Side-chain replacements in a minibinder against a Lentzea universal stress protein

The target was a nucleotide-binding universal stress protein of the UspA family from Lentzea, possibly a single domain of it. The site centered on a β-strand that could pair with a strand of the binder, together with the helices and loops around it.

Target sequence: MNSESHIVVGVDGSPAAKAALAWAVAEAKRTNASVLALSVCHLAPSADGGTDPFAEMHRRDLIAAVDALGTAADGVRIDQETPQGKAGPVLVERSADAAFLVVGGHGDHRSGVLVMSSVTTYCLRHARCSVVVIPAEGARHDGPLMLRPETPVR

Starting minibinder, 68 residues: SDWDRLVDDLIEALERVARELGGRMFYVIVHLRRRDGIPYLEAEVFDARDRRLVRLIVRVDGSVEAEN

Here is the predicted structure of the unmutated complex.
């Protein structure tokens, strides 16, 4: 029995992570894929095996991010996990058989300078599937396909 | 490694795209490709309406080609 196509998305609480999650869910809906949403926790777990408060915070934030999708998530299977480890390596390992690994770019937006996070750069260097880099939501444009350079600030 | 160099060259190209777009939103899909065993990167740059603005081909010889 074959696994269904799936899309892995990293959710780190940033505005870009919200956009990445929305993209992943819209694509999964279009292609009948599932989504694995990962909020990676790099802090050490509790030594006594009890509830790790940072893992619980990550879990709650992830639940809220998925809930915020509202009806956009209708009909899409979204699995949510808060694995422990370094974000880049965890995302790469968990996406080895995925159709896409979706990550939020770190947009300083409006300066015209693309800022790649270390996690995004790691994913580009090591992923075994196509990588989608989604910036934070910014100005929307309805303009023509022709782009005009704008003078950068500086 | 070949992949590290390809990624560095891609990032430089995307920085130029970002400057050309002047703060307009875009996203990119990066595909890991091979032709005759030789690796290259294909990056598709999209606007907020999911229209492809440019397709970048980054090759091991350092070239970066842009297509609409």

All structures and binding changes here came from computer prediction, and none was measured at the bench.

In the starting model, binder V28 and V30 made backbone hydrogen bonds with target V133 and V131, while binder Y27 and I29 lay against target W23. On the binder's first helix, D4 and D8 formed salt bridges with target R125. Each variant was a single binder replacement, made in the running best and compared with it.

1. E20A shortened a first-helix glutamate that had no consistent contact with the target. The variant was predicted to bind better and became the running best. Alanine made no lasting contact either, though the binder shifted position. Its strong helix preference or the removal of a charge may have helped, but the contacts did not explain the gain.

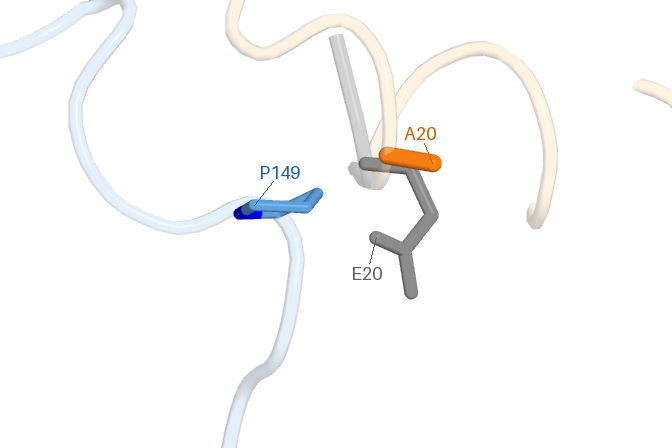
E20A is shown with target P149, with the old side chain in gray, the new one in orange and the target in blue. Only one of the repeated predictions is pictured each time, with dashes for its possible hydrogen bonds; the discussion ignores those that don't recur across predictions.

2. G22L put leucine in the loop after the first helix, where glycine had grazed target G112. Affinity was expected to stay about the same, so glycine was kept. The binder moved, and the leucine found no regular partner for its added hydrophobic surface.

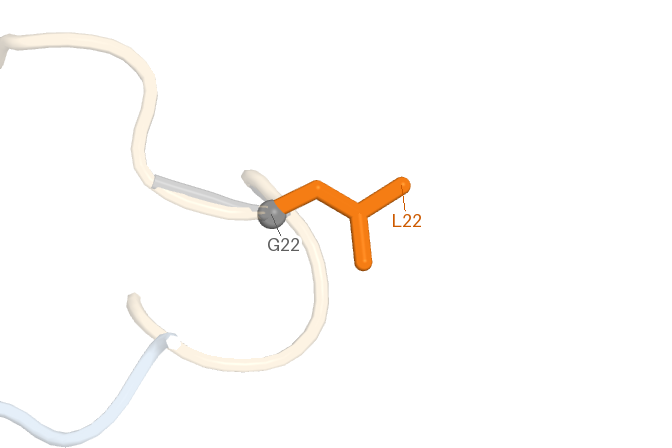
G22L is shown with the old binder overlaid on the new pose and no target residue near enough to draw.

3. F26M replaced a loop phenylalanine that rested on target L114. The calculation favored neither version, and F26 stayed. In a shifted pose, methionine only brushed target H109, I134, P135 and E137, suggesting that the aromatic ring was not essential in this background.

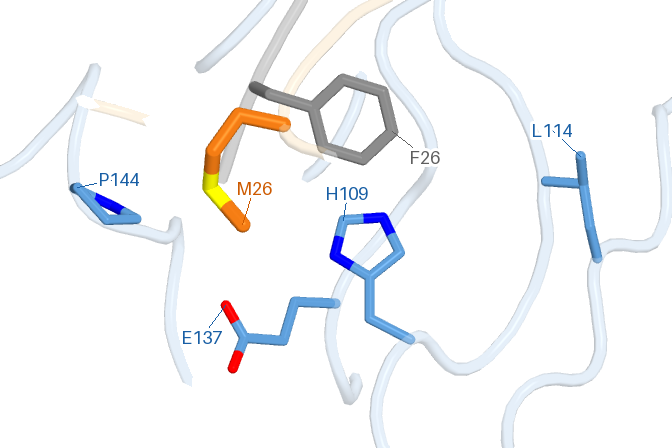
F26M is shown with target H109, L114, E137 and P144.

4. L32P changed a leucine in the binder's first strand that made only glancing contact with target A127, R128 and C129. It was expected to enhance affinity, making E20A+L32P the running best. Proline settled against target C129 as the binder repositioned, while binder D4 and A18 lost their packing against target R125 and L114, respectively. Proline lacks a backbone NH and often disrupts strands, but here it lay beyond the residues paired with the target, where its rigid ring may have fitted the target loop better.

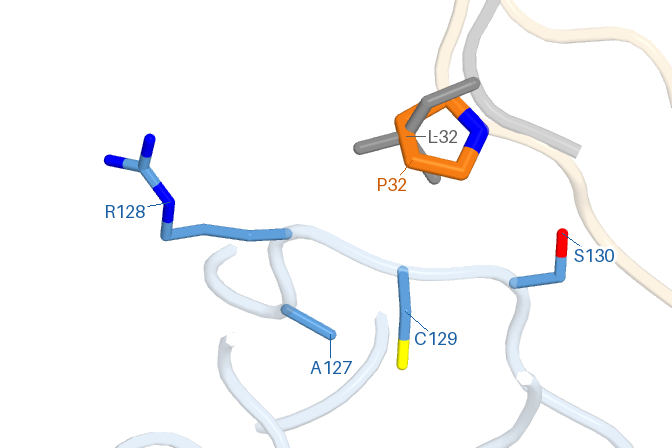
L32P is shown with target A127, R128, C129 and S130.

5. G22D added a negative charge at the loop glycine, which now skimmed target R110. The replacement was computed to be neutral and was dropped. The pose changed and binder Y27 gained a hydrogen bond to target W23, but aspartate formed no stable contact, even with the arginine.

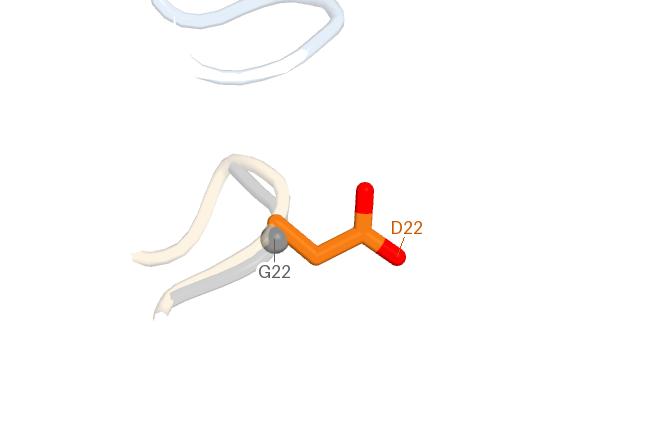
G22D is shown with the old binder superimposed on the new pose and no target residue within drawing range.

6. E15Q removed the charge from a first-helix glutamate lying against target L114. Predicted binding was essentially unchanged, and E15 stayed. Glutamine kept that packing and hydrogen-bonded to the L114 backbone, and binder Y27 bonded to target W23. Such bonds may do little more than replace those made with water.

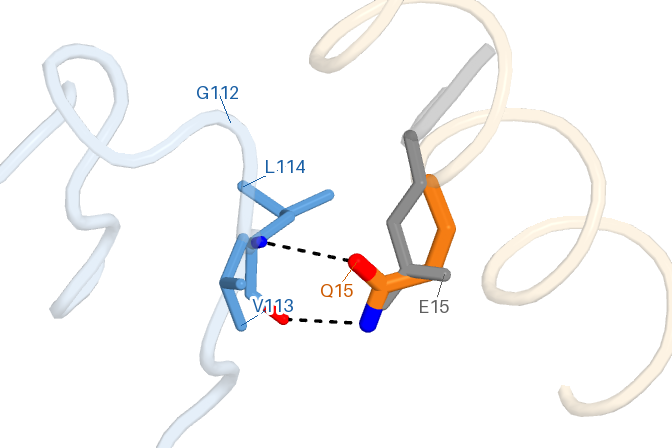
E15Q is shown with target G112, V113 and L114.

7. R19T shortened a first-helix arginine that leaned on target G112. The calculation showed no clear preference, so arginine remained. Threonine scarcely reached G112, which implied that this contact contributed little.

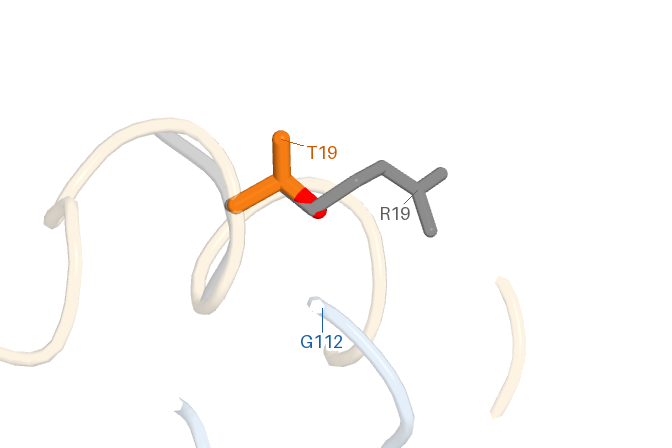
R19T is shown with target G112.

8. I29M replaced the strand isoleucine nestled among target W23, F100 and V132. The variant was predicted to bind about as well and was not adopted. Methionine reached the same residues, and binder D4 regained its packing on target R125. A flexible hydrophobic chain of similar size apparently covered this patch adequately.

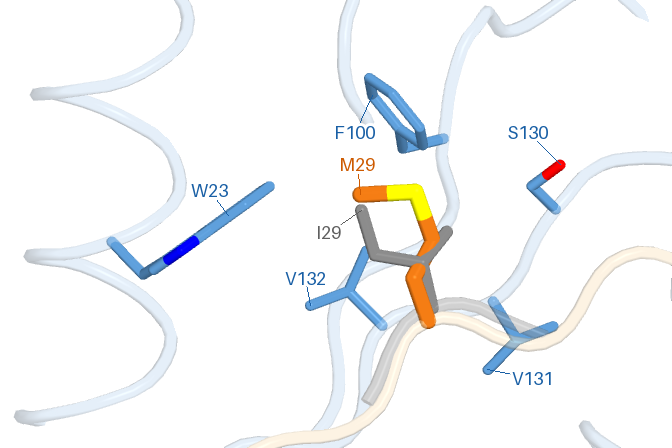
I29M is shown with target W23, F100, S130, V131 and V132.

9. V30A trimmed a strand valine that touched target L124 and paired through its backbone with target V131. Expected affinity hardly moved, and valine was retained. Alanine preserved the backbone bond but lost L124. Binder V28 also lost its packing on target V133, while binder Y27 gained a hydrogen bond to target W23. The backbone pairing probably mattered more here than the side chain.

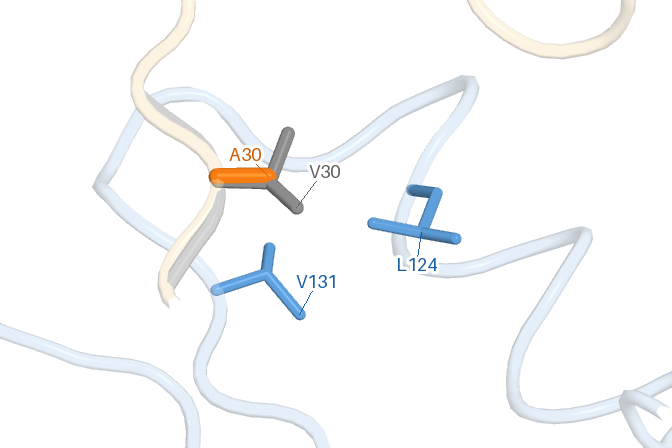
V30A is shown with target L124 and V131, with the old binder overlaid on the new pose.

10. A18S added a hydroxyl to a first-helix alanine in faint contact with target D108. It was computed to be neither favorable nor unfavorable and was set aside. With the binder shifted, serine hydrogen-bonded to the backbone of target G112, perhaps gaining only enough to offset its weaker helix preference.

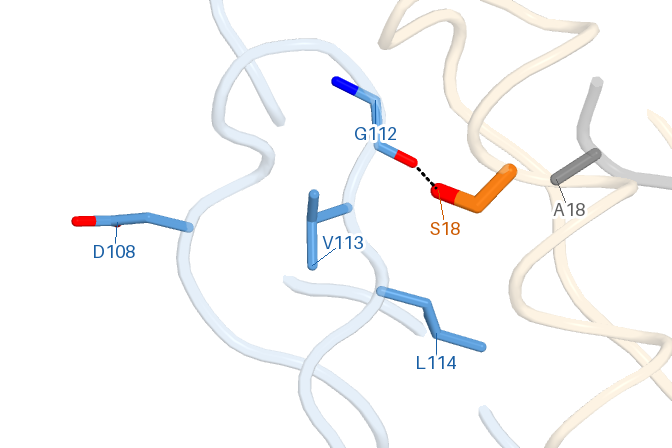
A18S is shown with target D108, G112, V113 and L114.

11. M25Q put a polar amide in place of a loop methionine that lay against target P135 and R140. Binding was predicted to be similar, so M25 stayed. Glutamine exchanged that packing for a hydrogen bond to the backbone of target A136, seemingly an even trade.

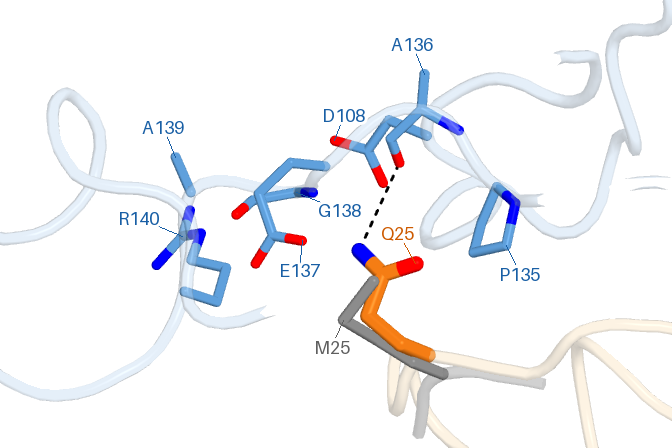
M25Q is shown with nearby target residues including P135, A136 and R140.

12. D8S replaced a first-helix aspartate that formed a salt bridge with target R125. The calculation rated the variant about level with the running best, which was kept. Serine had no persistent contact, the pose shifted, and binder Y27 hydrogen-bonded to target W23. The bridge may have been dispensable because binder D4 also paired with R125.

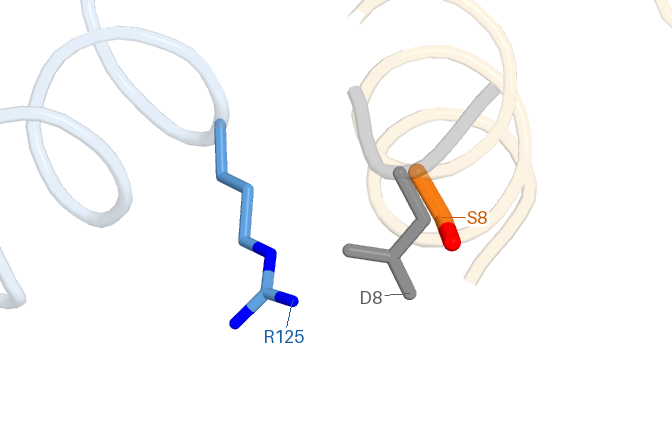
D8S is shown with target R125.

13. E15K reversed the charge of the helix glutamate beside target L114. No real change in affinity was expected, and the replacement was not carried forward. Lysine also rested on L114, suggesting that the contact used the side chain's hydrocarbon portion regardless of charge.

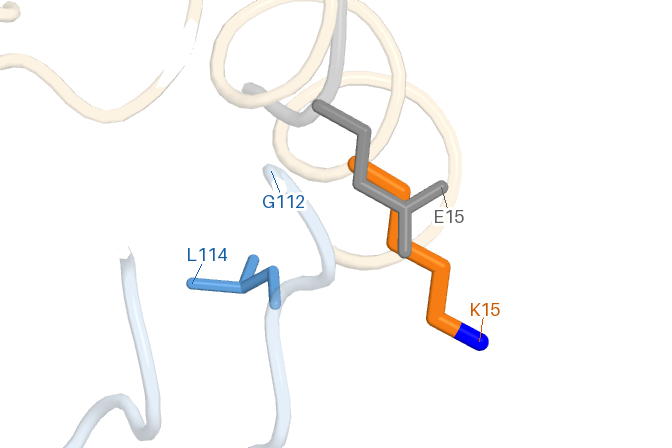
E15K is shown with target G112 and L114.

14. V28F enlarged a strand valine that met target V133 through both packing and a backbone hydrogen bond. The computed effect was negligible, and valine stayed. Phenylalanine kept both interactions, and binder R19 gained a backbone bond with target G112. There seemed to be room for a ring but no reward for it.

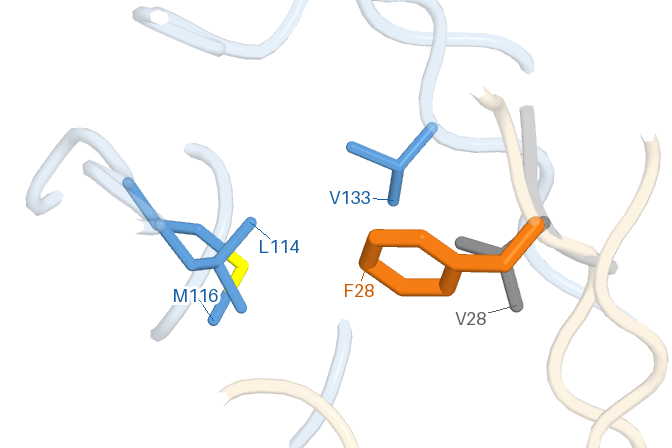
V28F is shown with target L114, M116 and V133.

15. I29T put threonine in place of the strand isoleucine that contacted target W23, F100 and V132. The variant was predicted to bind far worse and was rejected. Threonine held on to V132 alone, and the binder moved. Since unbranched methionine was tolerated and β-branched threonine was not, the likely requirement was enough nonpolar bulk to reach the target's aromatic rings.

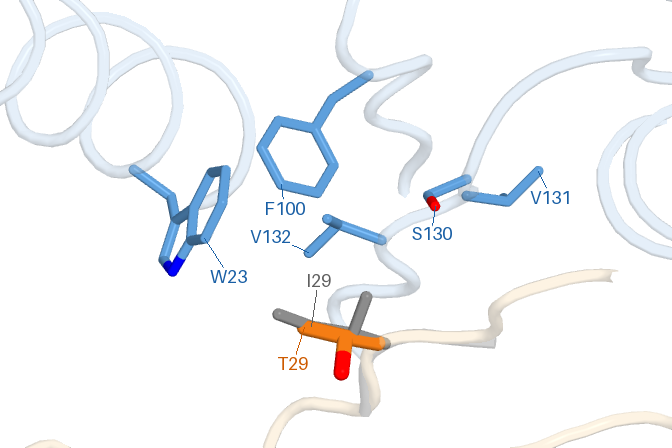
I29T is shown with target W23, F100, S130, V131 and V132.

16. E15T placed a short, branched side chain where the helix glutamate met target L114. Predicted affinity was much the same, and E15 was retained. Threonine only grazed target G112, V113 and L114, while binder D4 packed against target R125 and binder R19 bonded to the G112 backbone. Either these contacts compensated or the original packing mattered little.

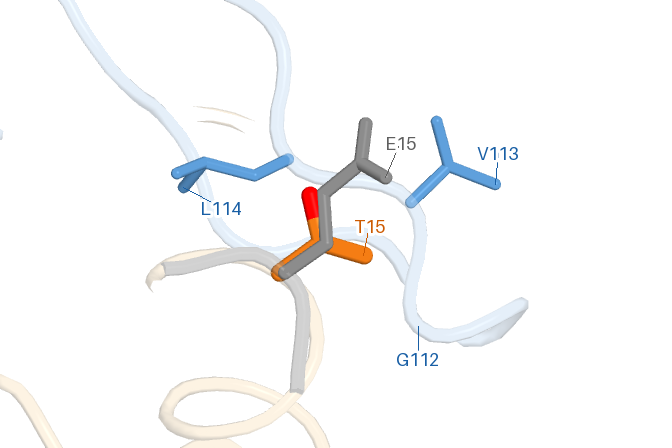
E15T is shown with target G112, V113 and L114.

17. M25E introduced an acid at the loop methionine that touched target P135 and R140. It was computed to make little difference, leaving the running best unchanged. Glutamate lay against target E137 despite their like charges. Water may have screened the repulsion, though the contacts alone did not explain the tolerance.

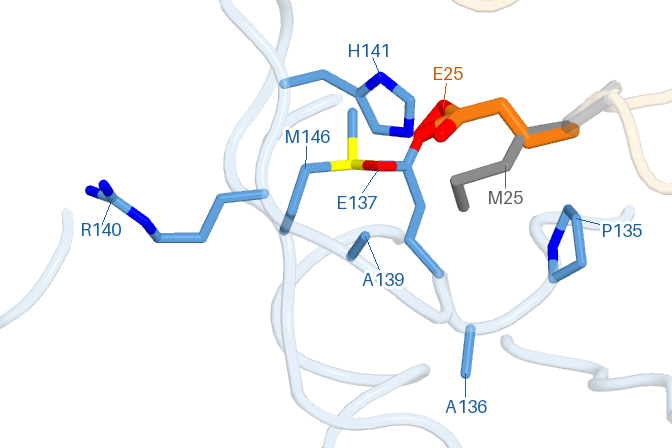
M25E is shown with nearby target residues including P135, E137 and R140.

18. G22W put tryptophan at the loop glycine that lightly contacted target R110. It was disfavored by the calculation and discarded. Tryptophan lay on target P144 in an altered pose, with binder L14 reaching target L147 and binder F26 reaching target P135 and A139. Meanwhile, binder M25 and V28 lost their packing on target P135 and V133. Because leucine and aspartate were tolerated, the cause was more likely a rearrangement around the large ring than the loss of glycine itself.

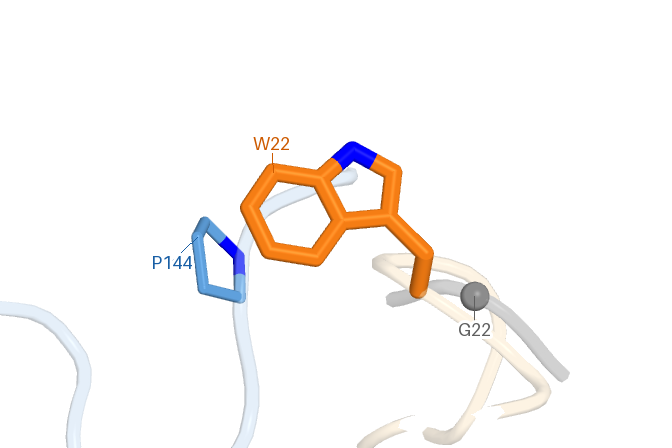
G22W is shown with target P144.

The best design overall was E20A+L32P, which was predicted to bind far better than the start and had a confidently modelled interface.

Final sequence: SDWDRLVDDLIEALERVARALGGRMFYVIVHPRRRDGIPYLEAEVFDARDRRLVRLIVRVDGSVEAEN

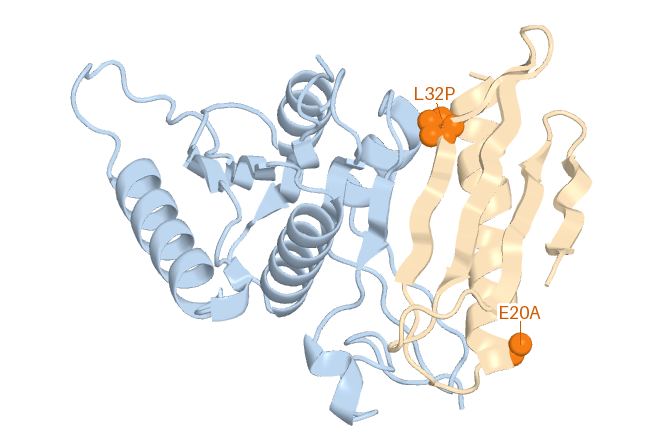
The whole final complex is shown with the target in pale blue, the binder in pale orange and the E20A+L32P side chains as orange spheres.

Taken together, the predictions favored a binder strand paired with target V133 and V131 through the backbone of positions 28 and 30, where nonpolar side chains of differing size were accepted. The clearest side-chain need was a sizeable hydrophobic residue at binder position 29, either isoleucine or methionine, covering target W23, F100 and V132. Proline was preferred at binder position 32, against target C129, and alanine at position 20, for reasons the contacts left open.

The modelled interface also placed binder Y27 on target W23 and I134, binder H31 on target S130, and binder D4 and V7 at target R125, though these positions were never varied. Binder positions 8, 15, 18, 19 and 25 were forgiving, and extra hydrogen bonds to the target's loops brought no predicted gain. The choices to avoid, according to the calculations, were a small polar residue at binder position 29 and one as bulky as tryptophan at position 22.